Side-chain changes in a nanobody against a Microvirga oxidoreductase

The target was a putative oxidoreductase from Microvirga, possibly a single domain of it: MASDPVETARAARERLVVRRRGLLDDIASMEKISIDDALDLKIVQDAIDVVDRSIEEEHAQRSRLYDAVDESGSEARPL

The starting nanobody, numbered sequentially along its chain, was: QVQLVESGGGLVQSGDSLRLSCTASGRISGIVFVGWYRQAPGKRRELVADILLAGSTDYADSVKGRFTISRDNTKDTVYLQMNSLKPEDTAVYYCNAIDVATAEEYWGKGTQVTVSS

Predicted structure:
Amino acid sequence: MASDPVETARAARERLVVRRRGLLDDIASMEKISIDDALDLKIVQDAIDVVDRSIEEEHAQRSRLYDAVDESGSEARPL
Amino acid sequence: QVQLVESGGGLVQSGDSLRLSCTASGRISGIVFVGWYRQAPGKRRELVADILLAGSTDYADSVKGRFTISRDNTKDTVYLQMNSLKPEDTAVYYCNAIDVATAEEYWGKGTQVTVSS
């Protein structure tokens, strides 16, 4: 349905967050942490961080576009 | 672009087994999450099972002990083995994946599973 990259990224993020919660619950309920669970927890968290970075970059790009249109000769570069 | 194609659905009788396959086309180098979801008419889509990149699995309570998810990264394929099928398992089954490199989410178009009593 929607093909907006930000909305697609948000949907993916929500699923990753839900899965991270499930992974943490599994780890908390075990007497010892499995290697697979520990690796997958890191992998899921890294994927969430990638999604957050992508959303931040899209928002920054949109902000720079609007600033360039509105300002008469000055620009701010996001940091 | 990644495309997910489900296969293996069909009409079976209660107690039968069926194996679904989800094959990815395109560049798939690090899918962090592959899930099977199902949706019966008039119901919300629900997670059935998933498998993560390192092999961690999770199952809905309603399918634990009956369904097994597995993956073959050499074929870019995830399988859902469904044993002891019940009429309640009747639904369209969808494959879902999230690419670790882009964090993009992909969905298949679904495959129908119908379990008659």

All structures and binding effects were predicted by computer, not measured.

The first mutant changed L to K at position 52, in CDR2, and scored far below the starting design. The leucine had rested against the target's R19, L23 and D40, whereas the mutant could not be placed reliably. Lysine might have paired with D40, but it probably paid more for losing a hydrophobic contact and bringing positive charge near R19.

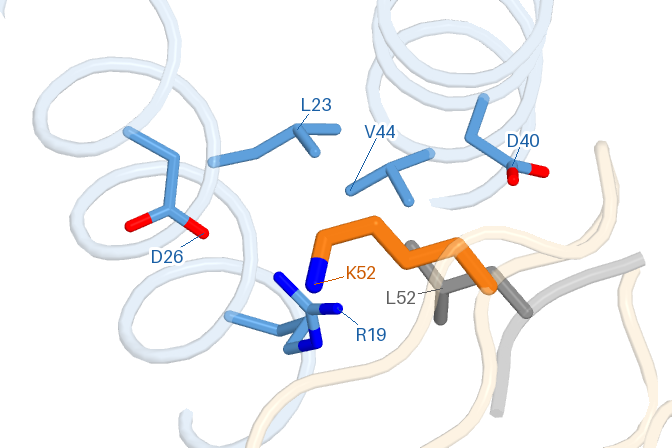
L to K at position 52, overlaid on the earlier pose near target R19, L23 and D40, with the old side chain gray, the new one orange and target residues blue. Throughout, dashed lines are the polar contacts of just the one model drawn; the text counts only contacts that most of the models share.

Changing S to D at position 56, also in CDR2, had a strongly negative predicted effect. The serine had hydrogen-bonded to the target's D36 backbone, D37 and D40. No dependable pose emerged with aspartate, which this acidic cluster presumably repelled.

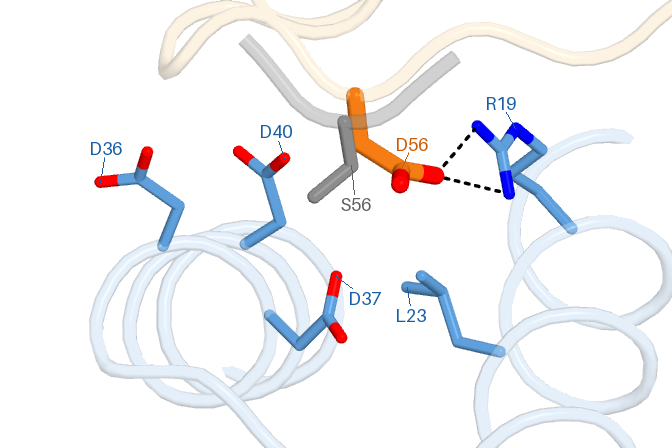
S to D at position 56, with target D36, D37 and D40.

With A to V at position 54, predicted affinity was much lower. The alanine had lain against the target's L39 and D40, hydrogen-bonding to D40 through its backbone. The mutant's placement was uncertain, perhaps because this close-fitting turn left no room for a branched side chain.

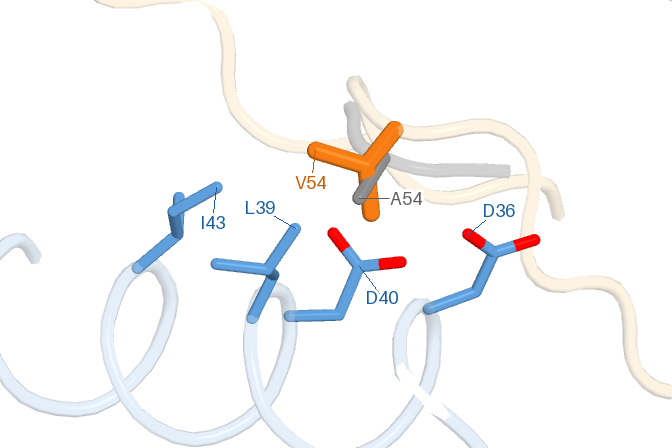
A to V at position 54, overlaid on the earlier pose beside target L39 and D40.

A change of F to M at position 33, in CDR1, scored above the starting design. Phenylalanine had touched only the target's R19, while methionine reached R15 as well; its flexible chain may have fitted better along the hydrocarbon stems of the arginines. The binder's D58 also ceased to sit near the like-charged target D26. This mutant became the incumbent, the best design so far and the base for further changes.

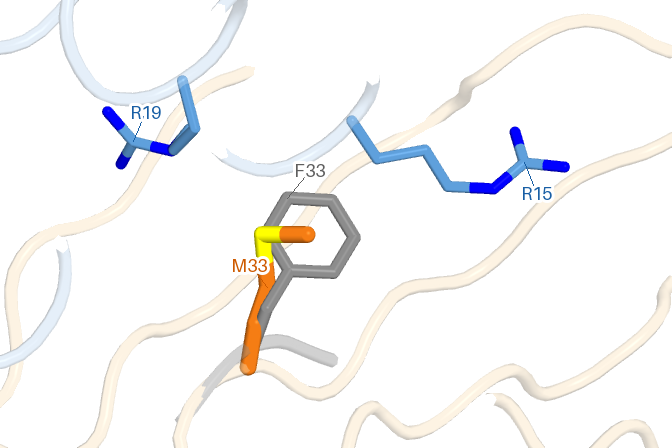
F to M at position 33, with target R15 and R19.

Combining L to F at position 52 with A to S at position 54 made the nanobody much less likely to bind, by the model. No convincing pose replaced the old contacts with the target's R19, L23, L39 and D40. Either the bulky ring or the polar hydroxyl could have been responsible.

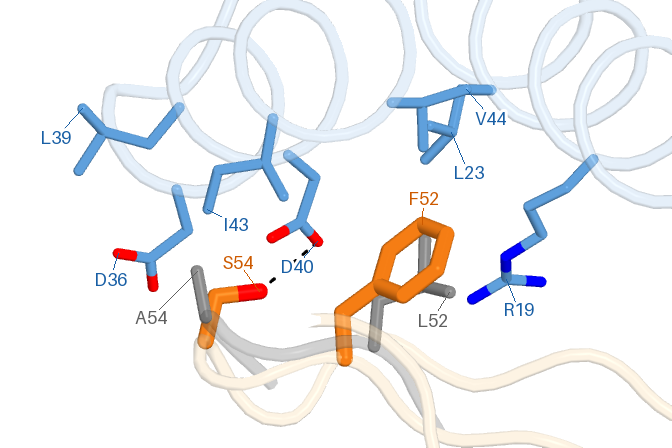
L to F at position 52 and A to S at position 54, with target R19, L23, L39 and D40.

For A to F at position 103, in CDR3, the predicted effect was negative. The ring added the target's V50 to alanine's contact with V51, but the binder's V32, I98 and E105 lost touch with target I43, L16 and A12, respectively. Despite a new backbone hydrogen bond from binder T57 to target R19, the larger residue seemed to unsettle the wider fit.

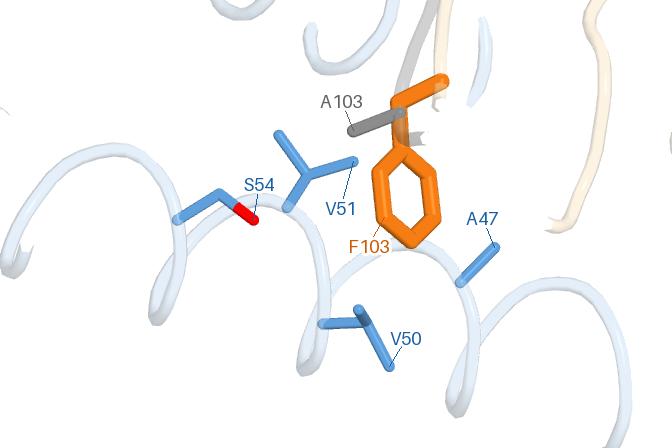
A to F at position 103, with target V50 and V51.

A mutant carrying V to I at position 32 and G to F at position 55 scored far below the incumbent. The valine had touched the target's I43, and the glycine backbone had bonded to D40. The model found no reliable arrangement for the pair. Glycine permits turn geometries that other residues resist, making its loss a plausible but unisolated cause.

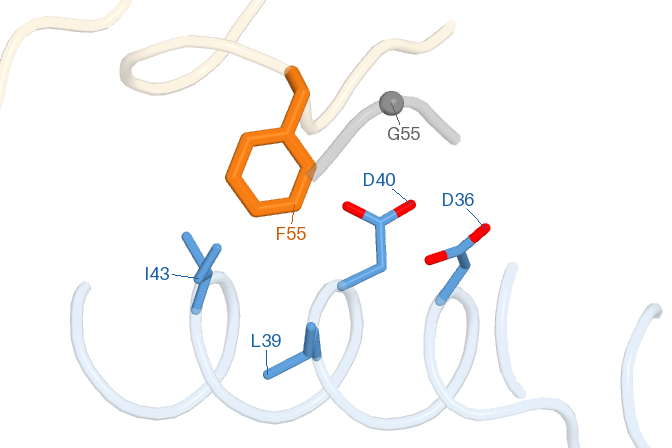
G to F at position 55, with target D36, L39, D40 and I43.

Predicted affinity was essentially unchanged by L to V at position 53. Valine preserved both the backbone hydrogen bond to the target's D40 and the packing against I43, so a shorter aliphatic chain apparently sufficed. The binder's E104 picked up a contact with target T8, but the incumbent stayed.

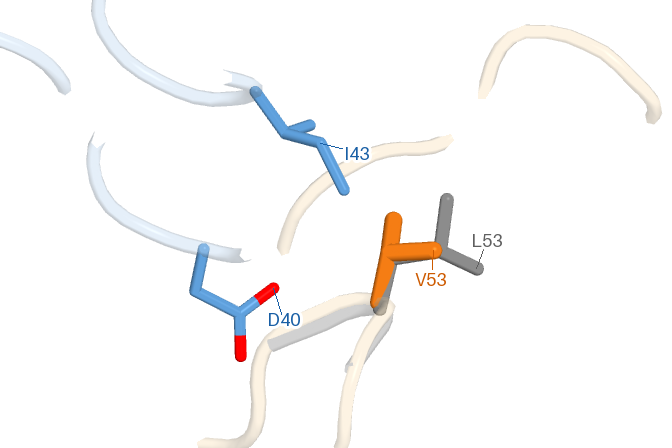
L to V at position 53, with target D40 and I43.

Changing V to Y at position 32 lowered predicted affinity. The contact with the target's I43 disappeared, and tyrosine found no steady partner, although binder D58 settled against target R19. The large, polar-tipped ring probably suited this hydrophobic patch poorly.

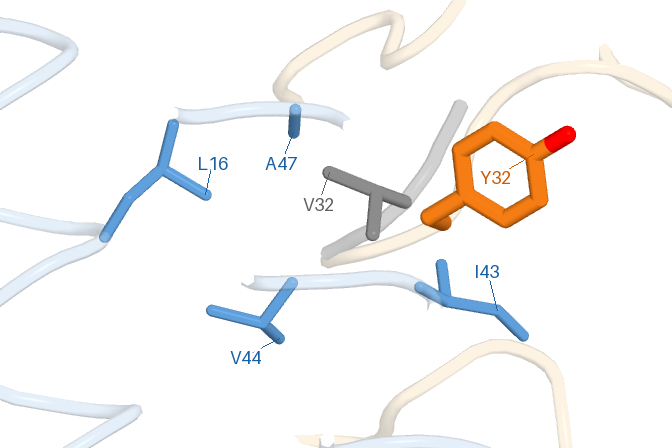
V to Y at position 32, with target L16, I43, V44 and A47.

The mutant with V to E at position 100, in CDR3, scored level with the incumbent and was not kept. Neither residue held a steady contact with the target, so the new charge could presumably remain in water. An added contact between binder V32 and target A47 made no evident difference.

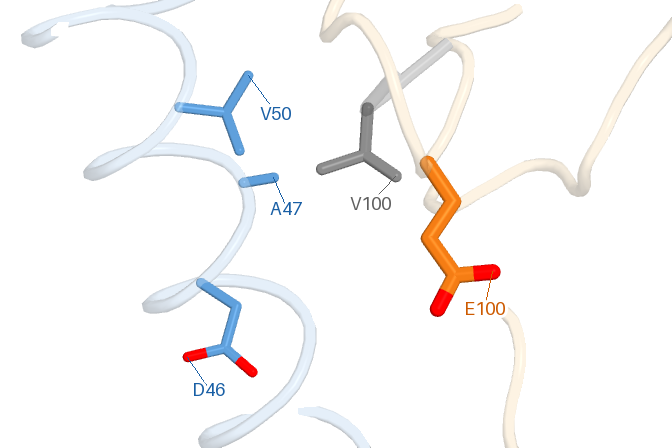
V to E at position 100, with target D46, A47 and V50.

With D to W at position 58, at the end of CDR2, the nanobody was about as likely to bind, by the model. Both side chains only grazed the target's R19, suggesting a peripheral site. Binder T57 gained a backbone hydrogen bond to R19, while binder E105 and W107 lost their packing against target R15. The incumbent remained.

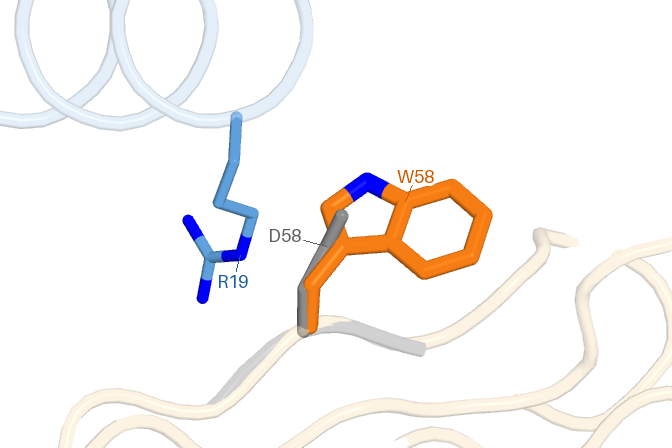
D to W at position 58, with target R19.

The predicted effect of I to T at position 28, in CDR1, was positive, and this mutant became the incumbent. Neither residue engaged the target steadily. Binder E104 gained a contact with target T8, but that had also appeared in the neutral mutant at position 53, so the contacts did not explain the improvement.

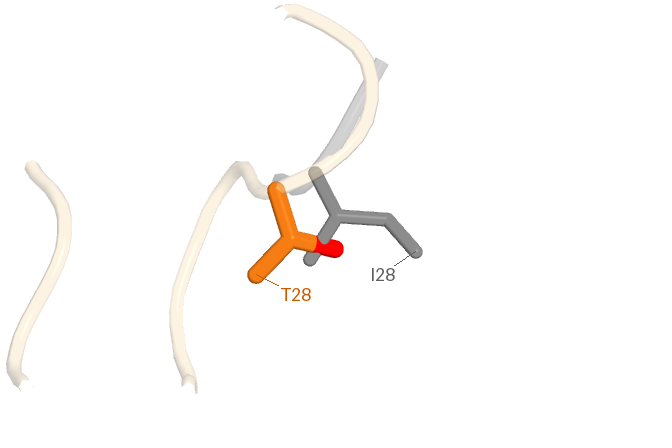
I to T at position 28, with no target residue near enough to be drawn.

Together, G to L at position 55 and A to P at position 103 gave much lower predicted affinity. Leucine retained the backbone hydrogen bond to the target's D40, and proline touched A9 and S54 in addition to V51. Both changes restrict backbone geometry, so strain in either loop could have outweighed the extra packing.

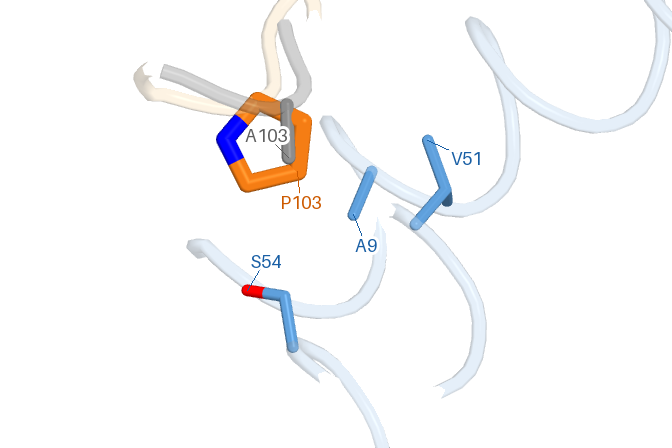
A to P at position 103, with target A9, V51 and S54.

A change of L to N at position 52 scored far below the incumbent. The leucine's contacts with the target's R19, L23 and D40 gave way to an uncertain pose. Taken with the lysine and phenylalanine mutants, this suggested that the site needed an aliphatic chain of about leucine's size.

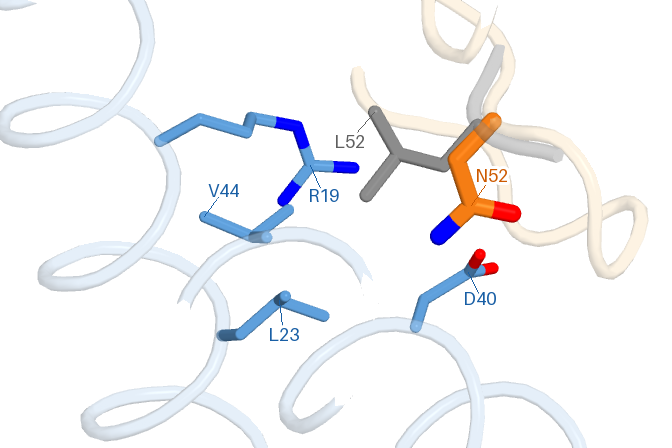
L to N at position 52, overlaid on the earlier pose near target R19, L23, D40 and V44.

Pairing M to Q at position 33 with A to V at position 103 had a large negative predicted effect. Glutamine, similar in length to methionine but polar, only brushed the target's R15, L16 and R19. Valine reached target A9 and S54 besides V51, while binder I98 lost target A12. Weaker packing at position 33 and crowding at position 103 were both possible explanations.

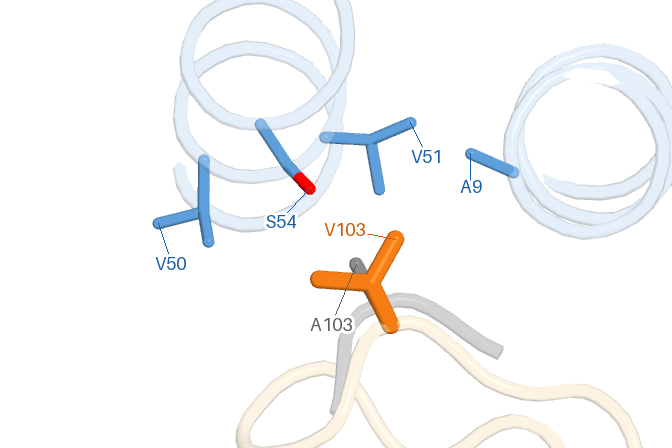
A to V at position 103, with target A9, V50, V51 and S54.

By the model, D to W at position 50, at the start of CDR2, left the nanobody far less likely to bind. The aspartate had lain against the target's R19 and formed a salt bridge with it. Tryptophan yielded no trustworthy pose, probably because it both removed the complementary charge and added bulk.

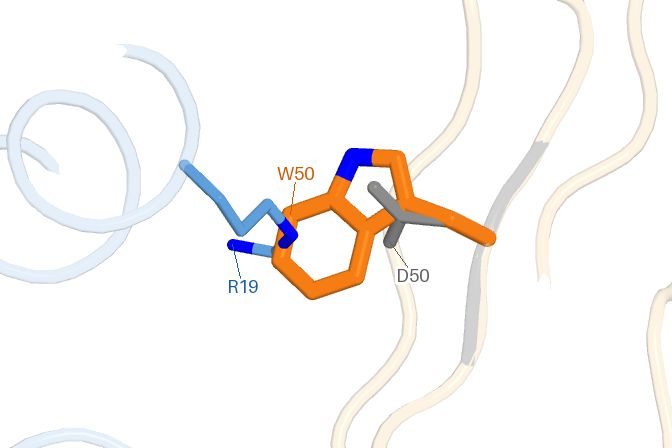
D to W at position 50, overlaid on the earlier pose beside target R19.

The combination of V to G at position 32 and D to Q at position 58 had a roughly neutral predicted effect and was not kept. Glycine gave up the target's I43, but binder V100 took over that contact, and glutamine packed more closely against target R19. These gains may have offset the losses, which included the hydrogen bond from binder Y37 to target R15 and contacts with target A12 and T8.

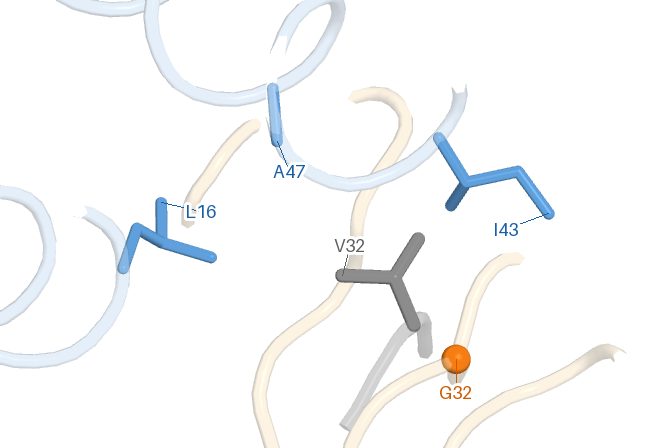
V to G at position 32, with target L16, I43 and A47.

Predicted affinity was higher with S to V at position 56 and E to Q at position 104, and this mutant became the incumbent. Valine traded serine's side-chain hydrogen bonds for packing against the target's L23, D36 and D37, while staying against D40 and keeping its backbone bond there. Glutamine, in CDR3, retained target T8 and added packing and a hydrogen bond to the backbone of P5. Binder L52 also reached target V44, although binder Y37 lost its hydrogen bond to target R15. Either change, or both, could have supplied the gain.

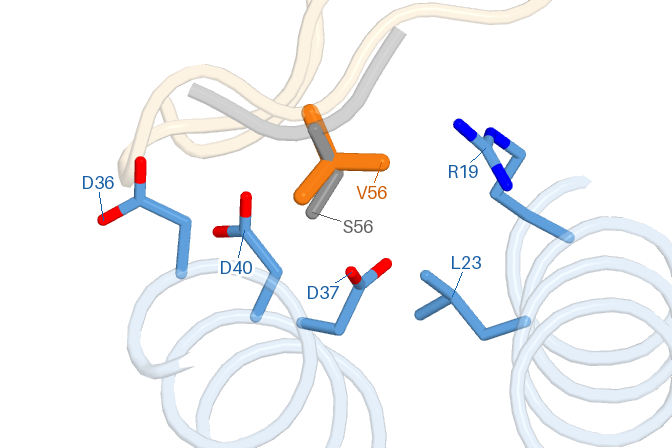
S to V at position 56, with target L23, D36, D37 and D40.

A mutant with V to G at position 32 and L to I at position 53 scored far below the incumbent. Binder V100 again replaced position 32 against the target's I43, and isoleucine kept leucine's contacts with D40 and I43. However, binder L52, A54 and I98 lost target V44, L39 and A12, respectively. Since glycine at 32 and valine at 53 had each appeared in neutral mutants, the looser fit may have reflected the combination or its new background.

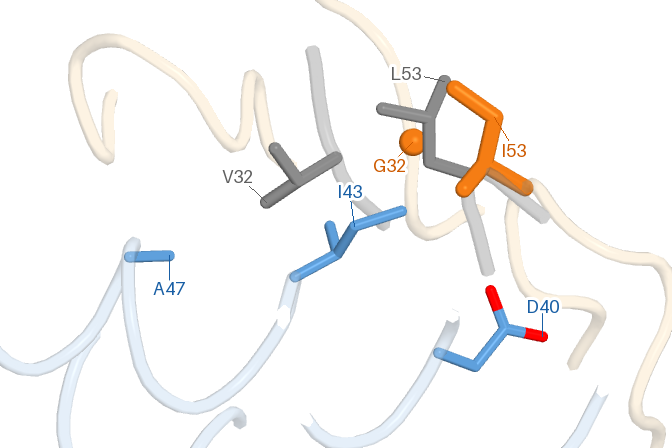
L to I at position 53 and V to G at position 32, with target D40, I43 and A47.

The best design overall scored far above the start. It carried I to T at position 28, F to M at position 33, S to V at position 56 and E to Q at position 104: QVQLVESGGGLVQSGDSLRLSCTASGRTSGIVMVGWYRQAPGKRRELVADILLAGVTDYADSVKGRFTISRDNTKDTVYLQMNSLKPEDTAVYYCNAIDVATAQEYWGKGTQVTVSS

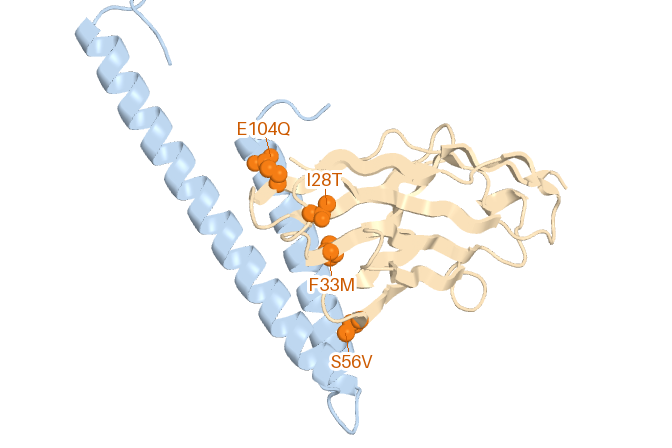
The final complex, with the target pale blue, the binder pale orange and the changed side chains as orange spheres.

The predictions favored a binder that gripped the target's D40 through the backbone of CDR2 positions 53 to 56. That loop did best with leucine at 52, leucine or valine at 53, alanine at 54, glycine at 55 and an uncharged residue at 56. The target's arginines called for both charge and packing: binder D50 paired with R19, binder E105 paired with R15, and binder M33 lay against both. In the final model, binder Y37, I98 and W107 also surrounded target R15, though they and E105 were never varied.

Toward the edges, the predictions favored valine over tyrosine at binder position 32, alanine at 103, threonine at 28 and, alongside valine at 56, glutamine at 104; positions 58 and 100 appeared tolerant. They disfavored negative charge at 56, polar residues at 52, and extra bulk at 50, 54 or 103, even where a larger side chain touched more of the target.